The target is a TetR family regulatory protein from Actinomycetes.

Target sequence: MALADMIAARRPQRIDARRNFDAVLAAAEAAFTELGAEVSMEEIAKRAGVGVATLYRNFPTRADLMECVYMVSVDELVRYGHGIDPTDPHAALVDWLRHLVTHLATKHVLTAVLTRESRAYQPSREAIYAVADPLFARAQQAGEVRADVDADDVMRLIFAATAGTYRDDAQRERAVQIILDGIRPTRTTPA

Starting binder sequence: ERKLLSKEEIRKSIKSLRKSAGDNPRLIRMVDQLEASIDNPDVSDAEVNAQYDALLRNIQAWHLQ

Co-folded model of the target and the binder:
Amino acid sequence: MALADMIAARRPQRIDARRNFDAVLAAAEAAFTELGAEVSMEEIAKRAGVGVATLYRNFPTRADLMECVYMVSVDELVRYGHGIDPTDPHAALVDWLRHLVTHLATKHVLTAVLTRESRAYQPSREAIYAVADPLFARAQQAGEVRADVDADDVMRLIFAATAGTYRDDAQRERAVQIILDGIRPTRTTPA
Amino acid sequence: ERKLLSKEEIRKSIKSLRKSAGDNPRLIRMVDQLEASIDNPDVSDAEVNAQYDALLRNIQAWHLQ
């Protein structure tokens, strides 16, 4: 099942229920970040301004809530990618890759509740690559990305760079910039 | 900027982090190191939090690859 379908299956249609649903997701992400992976459903309900019964009505289990928080965060990244102006393929690709780096650097805490067996991880990865693949293909077809790499090559470097430990933010930024420079065509044009 | 978690708050996550590490030897070693650091009074909360965040970033990368 695609990521968007999994989210749509959980989101209520009634506007007041949807507002509670969205408030719970935002509160859960903030609480998870501030208080850790083991934050209680009661604390999340308090932060969201909803009753505990309302919380369980929307999310019958803790696992349901945390998977949905993760999936919605990835969906936001995917929607950003779909909204990028494709007119300049290289700029569109770089814009999305930089947004992905920011997402990975700030949302890593959401992985604390996901196991390898989580049903959210594969649809999320597929959704990310569904954005990346056409951006890479368009930039390559325009002659602005080297022909001997594919999206998987570059995405693995981005994931590794984001996972790395750095002295400071400037070192991390240089690592990302090296990757972005490295995907440019390898052929030089005489001055 | 994330608020530092106590060692005991992070300890509560060790079981789930081992499940997330699965059979990946590098991730398993990172969980072992984190647990040892939690148990070592000479390791600061700041260093334990840095190890915790690094582990989470590496789990994220592994799930997305």

All structures and binding effects described here are computed predictions, and none has been measured.

The first mutant changes the binder's glutamine 60 to lysine. This helix 3 glutamine hydrogen-bonds to the backbone of the target's Leu104 and lies against that residue, His108 and Thr111. The mutant scores far below the parent sequence, with no reliable binding pose. A charged amine is probably a poor substitute for a neutral amide here.

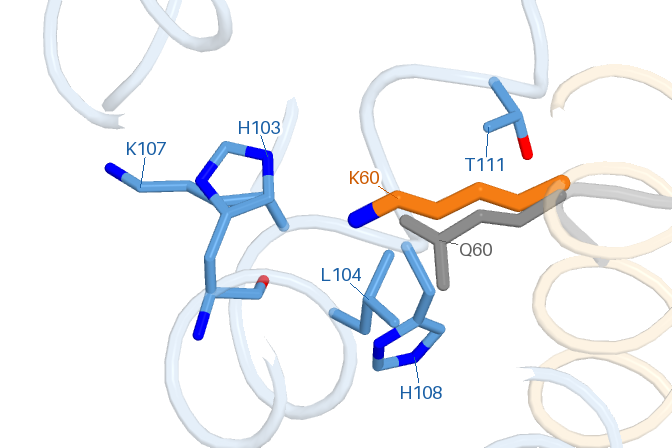
Glutamine 60 to lysine, placed on the parent pose near target Leu104, His108 and Thr111, with the old side chain gray, the new one orange and target residues blue. Dashes in these pictures mark polar contacts in a single prediction; the text goes by what most predictions agree on, which may be fewer bonds.

The next mutant combines lysine 3 to tyrosine, aspartate 53 to threonine and leucine 56 to histidine. The first two residues only graze the target, whereas Leu56, in helix 3, rests on the target's His108, Val109 and Ala112 and hydrogen-bonds to Thr111 through its backbone. The modelled interaction gets much weaker, and the binder cannot be placed with confidence. Losing the nonpolar leucine is a plausible cause, though it is not tested alone.

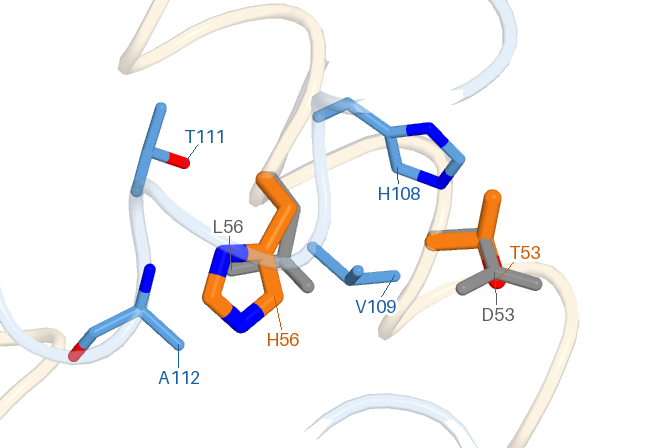
Leucine 56 to histidine and aspartate 53 to threonine, placed on the parent pose by target His108, Val109 and Ala112.

Leucine 64 to alanine shortens a helix 3 side chain that meets the target's Arg125 and Phe159. This mutant scores far below the parent and lacks a dependable pose. A methyl group presumably cannot cover the phenylalanine ring as leucine does.

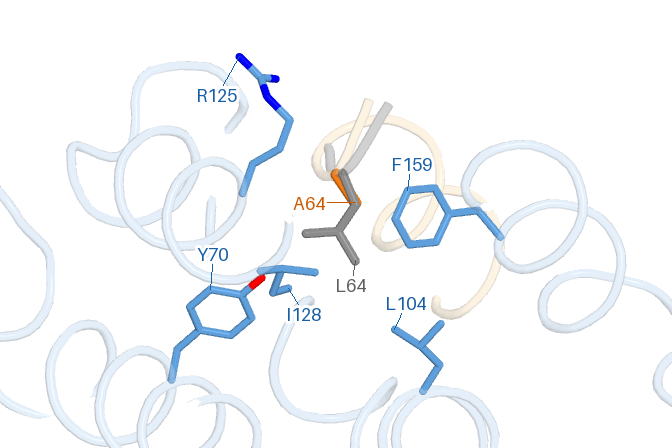
Leucine 64 to alanine, placed on the parent pose near target Arg125, Ile128 and Phe159.

Histidine 63 to leucine replaces a neighbor that touches the target's Arg116 and makes a backbone hydrogen bond to Arg125. The modelled interaction gets stronger, and this mutant becomes the parent sequence. Leu63 contacts the target's Leu114, Arg116 and Tyr121, whose hydrocarbon surfaces probably suit it better than a polar ring. The binder's Arg57 also gains hydrogen bonds to target Thr165 and the backbones of Ala163 and Gly164.

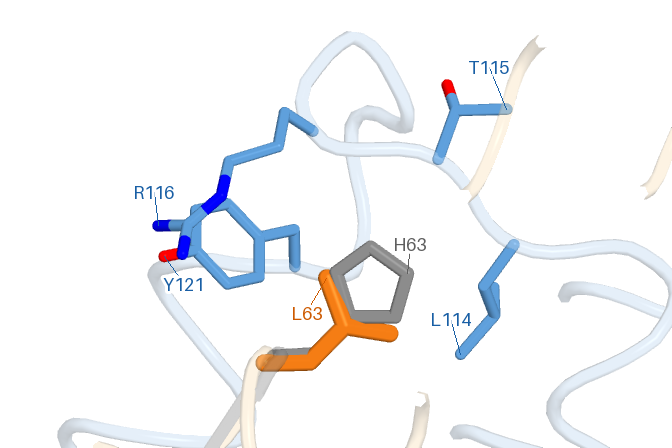
Histidine 63 to leucine, with target Leu114, Arg116 and Tyr121.

Arginine 57 to glutamine alters that hydrogen-bonding residue, which also leans on the target's His108 and Ala163. The mutant scores below the parent. Glutamine keeps the packing but loses the hydrogen bonds, suggesting that arginine's reach and multiple donors matter.

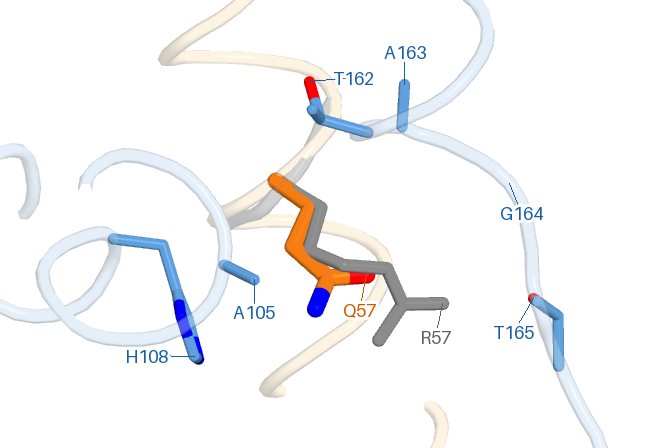
Arginine 57 to glutamine, with target His108, Ala163, Gly164 and Thr165.

Glutamate 9 to threonine, aspartate 53 to glutamate and isoleucine 59 to phenylalanine come together. Glu9 has no lasting target contact, while Asp53 and Ile59 brush the target's His108 and Thr111, respectively. The modelled interaction weakens greatly, leaving no trustworthy pose. Such light contacts do not explain the loss.

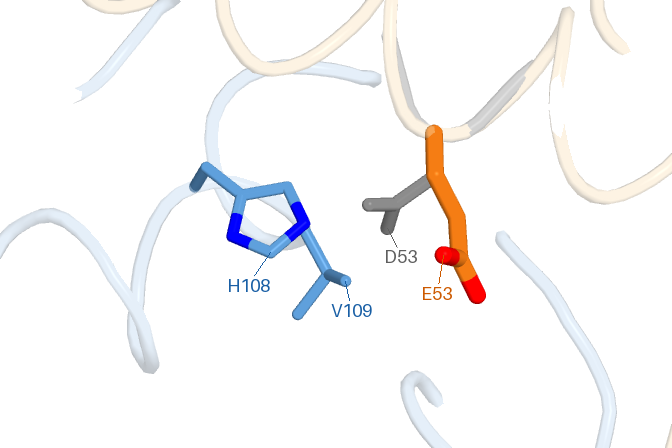
Aspartate 53 to glutamate, placed on the parent pose beside target His108 and Val109.

Another mutant joins lysine 19 to tyrosine, arginine 57 to asparagine and leucine 64 to tryptophan. Lys19, in helix 1, touches the target's Thr115, Arg57 bonds to the target segment from Ala163 to Thr165, and Leu64 now sits against target Ile128 and Phe159, with a backbone hydrogen bond to Arg125. It scores far below the parent. Tyr19 still meets Thr115, but Asn57 retains only His108. Trp64 touches more of the target, yet both it and the binder's Gln65 lose their backbone bonds to Arg125. The missing hydrogen bonds may outweigh the added packing.

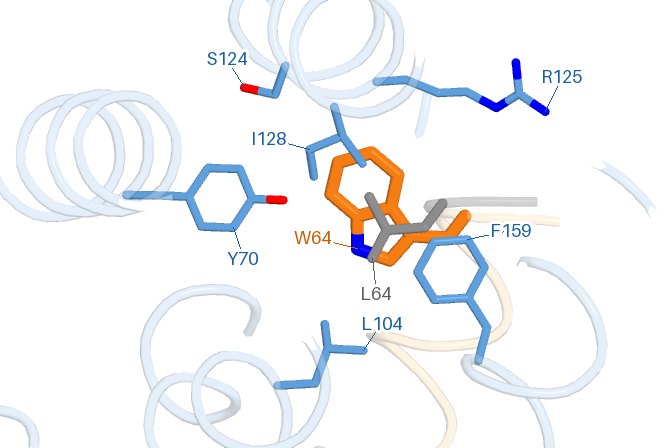
Leucine 64 to tryptophan, with target Ser124, Arg125, Ile128 and Phe159.

Leucine 64 to glycine removes the side chain lying on the target's Ile128 and Phe159. The modelled interaction gets far weaker. The backbone bond to Arg125 survives, but the packing disappears, and the binder's Leu63 loses target Leu114. As with alanine, nonpolar bulk seems to be missed, and glycine may also loosen the helix.

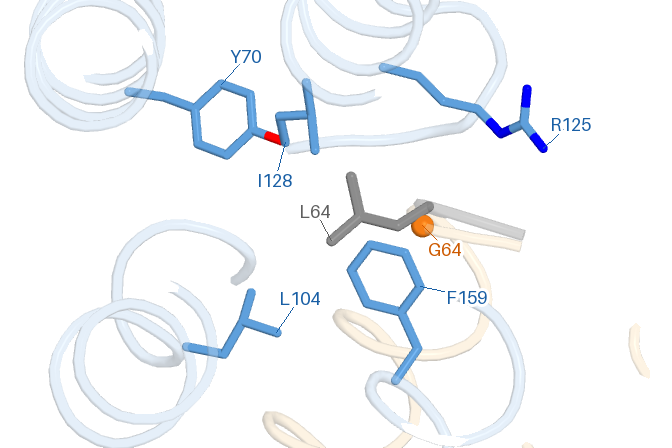
Leucine 64 to glycine, with target Arg125, Ile128 and Phe159.

Serine 20 to alanine, tryptophan 62 to tyrosine and leucine 64 to phenylalanine are tried together. Ser20 hydrogen-bonds to the backbone of the target's Leu114, Trp62 lies along target Arg116, and Leu64 covers Ile128 and Phe159. The result scores below the parent. Both new rings preserve the old contacts, but Ala20 cannot make the serine's bond. The binder's Ser16 and Gln65 also lose bonds to target Ala112 and Arg125, respectively. These polar losses may be responsible, though no single mutation can be blamed.

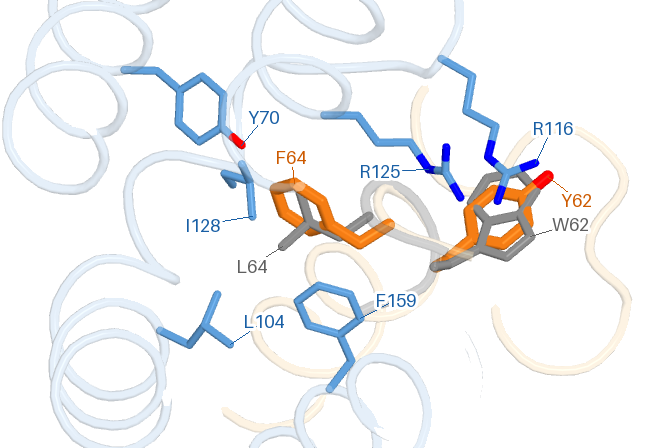
Leucine 64 to phenylalanine and tryptophan 62 to tyrosine, with target Arg116, Ile128 and Phe159.

Glutamine 60 to leucine exchanges the amide bonded to the target's Leu104 backbone for a hydrocarbon. The modelled interaction is much weaker, and no convincing pose emerges. Similar size is apparently insufficient without the hydrogen bond.

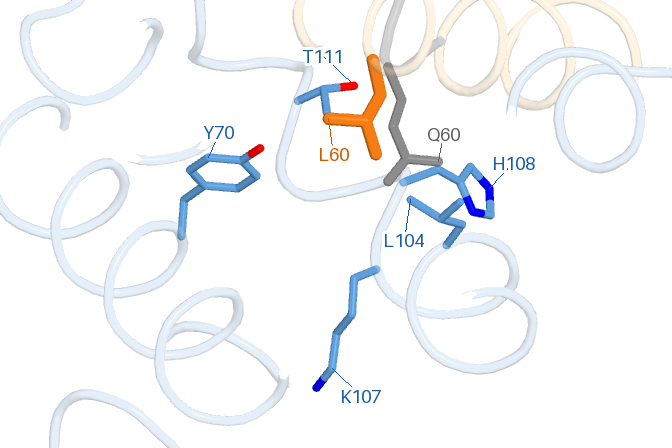
Glutamine 60 to leucine, placed on the parent pose among target Leu104, His108 and Thr111.

Arginine 57 to glutamate reverses the charge facing the target's Ala163, Gly164 and Thr165. This scores far below the parent, with the binder's position uncertain. A carboxylate cannot donate hydrogen bonds to backbone carbonyls and may be repelled by them.

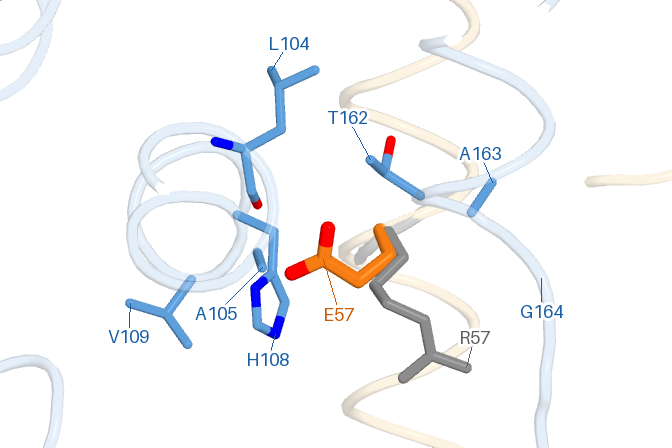
Arginine 57 to glutamate, placed on the parent pose near target His108, Ala163 and Gly164.

Serine 16 to aspartate changes a helix 1 residue that hydrogen-bonds to the backbone of the target's Ala112. The mutant scores above the parent and is carried forward. Asp16 gives up that bond and sits near the like charge of target Glu38, so the contacts do not account for the gain.

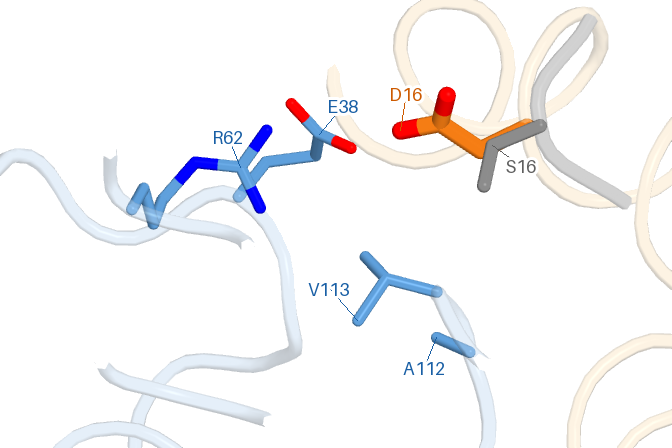
Serine 16 to aspartate, with target Glu38, Ala112 and Val113.

Lysine 19 to histidine accompanies aspartate 53 to threonine and leucine 56 to asparagine. Lys19 and Asp53 now only skim the target, while Leu56 spans its His108, Val109 and Ala112. The modelled interaction gets much weaker. His19 settles against target Thr115, but Asn56 keeps only His108. The binder's Arg57 trades its bonds to target Gly164 and Thr165 for one to Ala105 and approaches the positive Arg172. Lost packing at position 56 may contribute, along with this rearrangement.

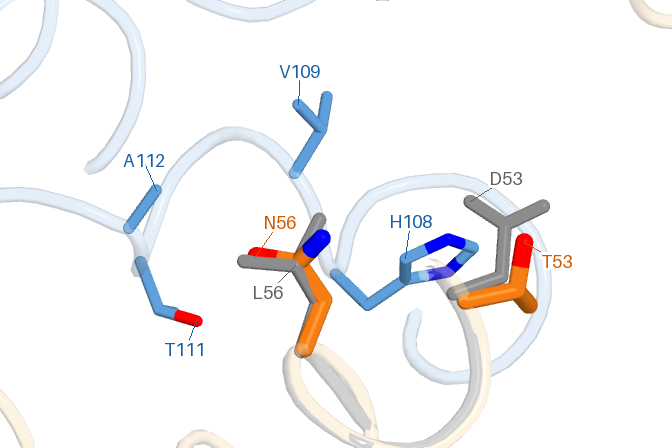
Leucine 56 to asparagine and aspartate 53 to threonine, with target His108, Val109 and Ala112.

Arginine 2 to lysine affects the binder's opening loop, where it touches the target's Glu34. The mutant scores about level with the parent, which is retained. Lys2 only brushes target Thr33, while the binder's Asp53 gains a hydrogen bond to target His108. Either the loop contact matters little or the changes offset each other.

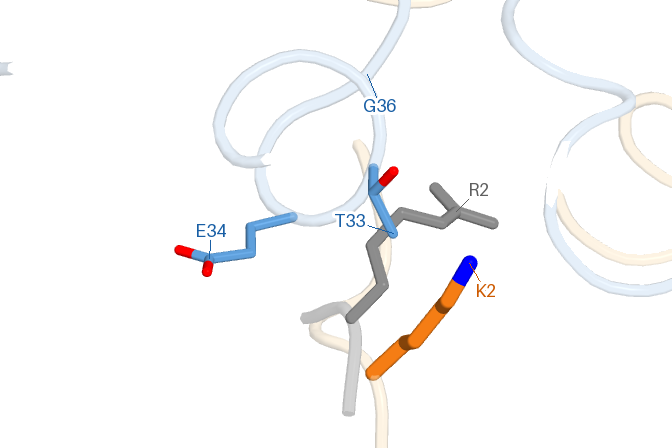
Arginine 2 to lysine, with target Thr33, Glu34 and Gly36.

Leucine 5 to methionine, leucine 56 to glutamine and glutamine 65 to tryptophan form the next mutant. Leu5 touches the target's Gly36, Leu56 covers His108, Val109 and Ala112, and Gln65 bonds through its backbone to target Arg125. The modelled interaction weakens. Met5 shifts to target Glu38 and Trp65 adds contact with Arg156, but Gln56 holds only Val109. A polar residue at 56 again coincides with a loss, although other mutations again cloud the cause.

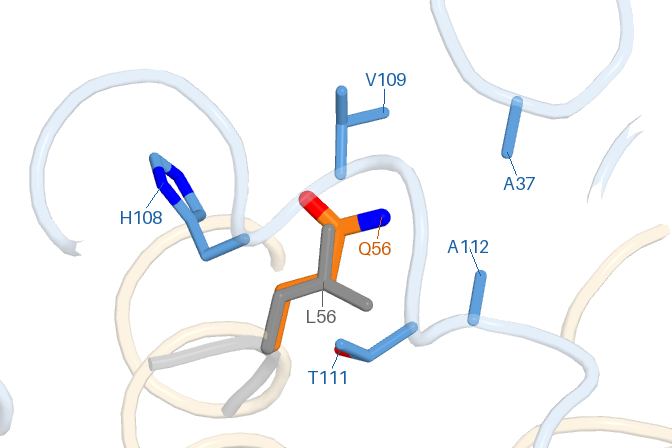
Leucine 56 to glutamine, with target His108, Val109 and Ala112.

Glutamine 60 to arginine lengthens the side chain bonded to the target's Leu104 backbone. It scores far below the parent. Arg60 reaches target Tyr70 and hydrogen-bonds to His103 and the Lys107 backbone, but abandons the Leu104 bond and the His108 contact. Taken with lysine and leucine, this suggests a site that needs glutamine's particular length and neutral polar tip.

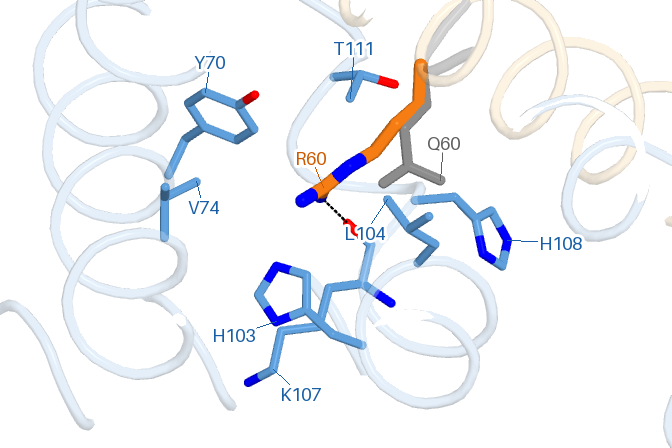
Glutamine 60 to arginine, with target Tyr70, His103, Leu104 and Lys107.

Glutamate 1 to serine and glutamate 9 to threonine are combined with alanine 61 to leucine. Glu1 makes no stable target contact, Glu9 grazes the target's Glu38, and Ala61, in helix 3, touches target Phe159. The modelled interaction gets stronger, and all three mutations are kept. Leu61 covers both Phe159 and Ala163, while the binder's Asp16 and Leu64 gain contacts with target Val113 and Leu104, respectively. Fuller nonpolar packing is a likely reason, but removing negative charge near Glu38 could also help.

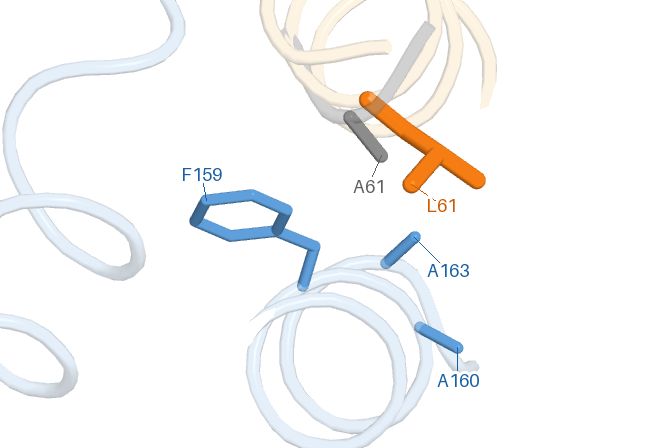
Alanine 61 to leucine, with target Phe159, Ala160 and Ala163.

This mutant is the best design overall. It carries Ser1, Thr9, Asp16, Leu61 and Leu63, has a confidently predicted interface and scores far above the starting binder.

Final binder sequence: SRKLLSKETIRKSIKDLRKSAGDNPRLIRMVDQLEASIDNPDVSDAEVNAQYDALLRNIQLWLLQ

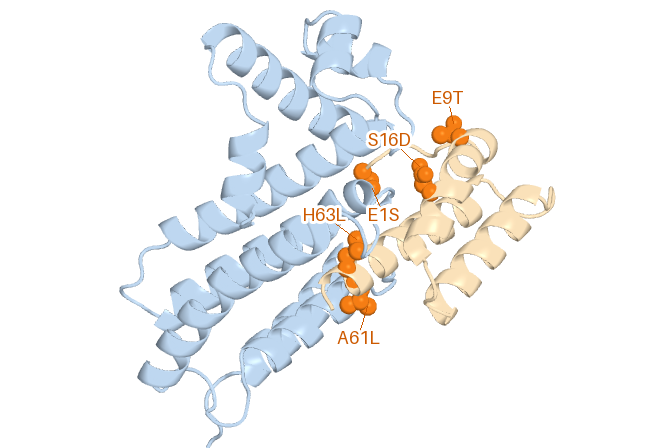
The final complex, with the target pale blue, the binder pale orange and side chains that differ from the start as orange spheres.

The predictions favor a binder whose helix 3 carries the interface through leucines and well-placed hydrogen bonds. Leu63 suits the target's Leu114 and Tyr121, and Leu64 suits Phe159. With less certainty, since neither position is varied alone, Leu56 suits target Val109 and Ala112, and Leu61 suits Phe159 and Ala163. The binder's Gln60 supplies a neutral amide for the target's Leu104 backbone, and its Arg57 supplies long-reaching donors for Ala163 through Thr165. On helix 1, aspartate is preferred to serine at 16 for reasons that remain unclear.

The predictions disfavor charged or purely nonpolar replacements at binder position 60, a shorter or acidic residue at 57, and a small one at 64. Polar residues at 56 and aromatic ones at 64 appear only in combinations that score below their parents, so both call for caution.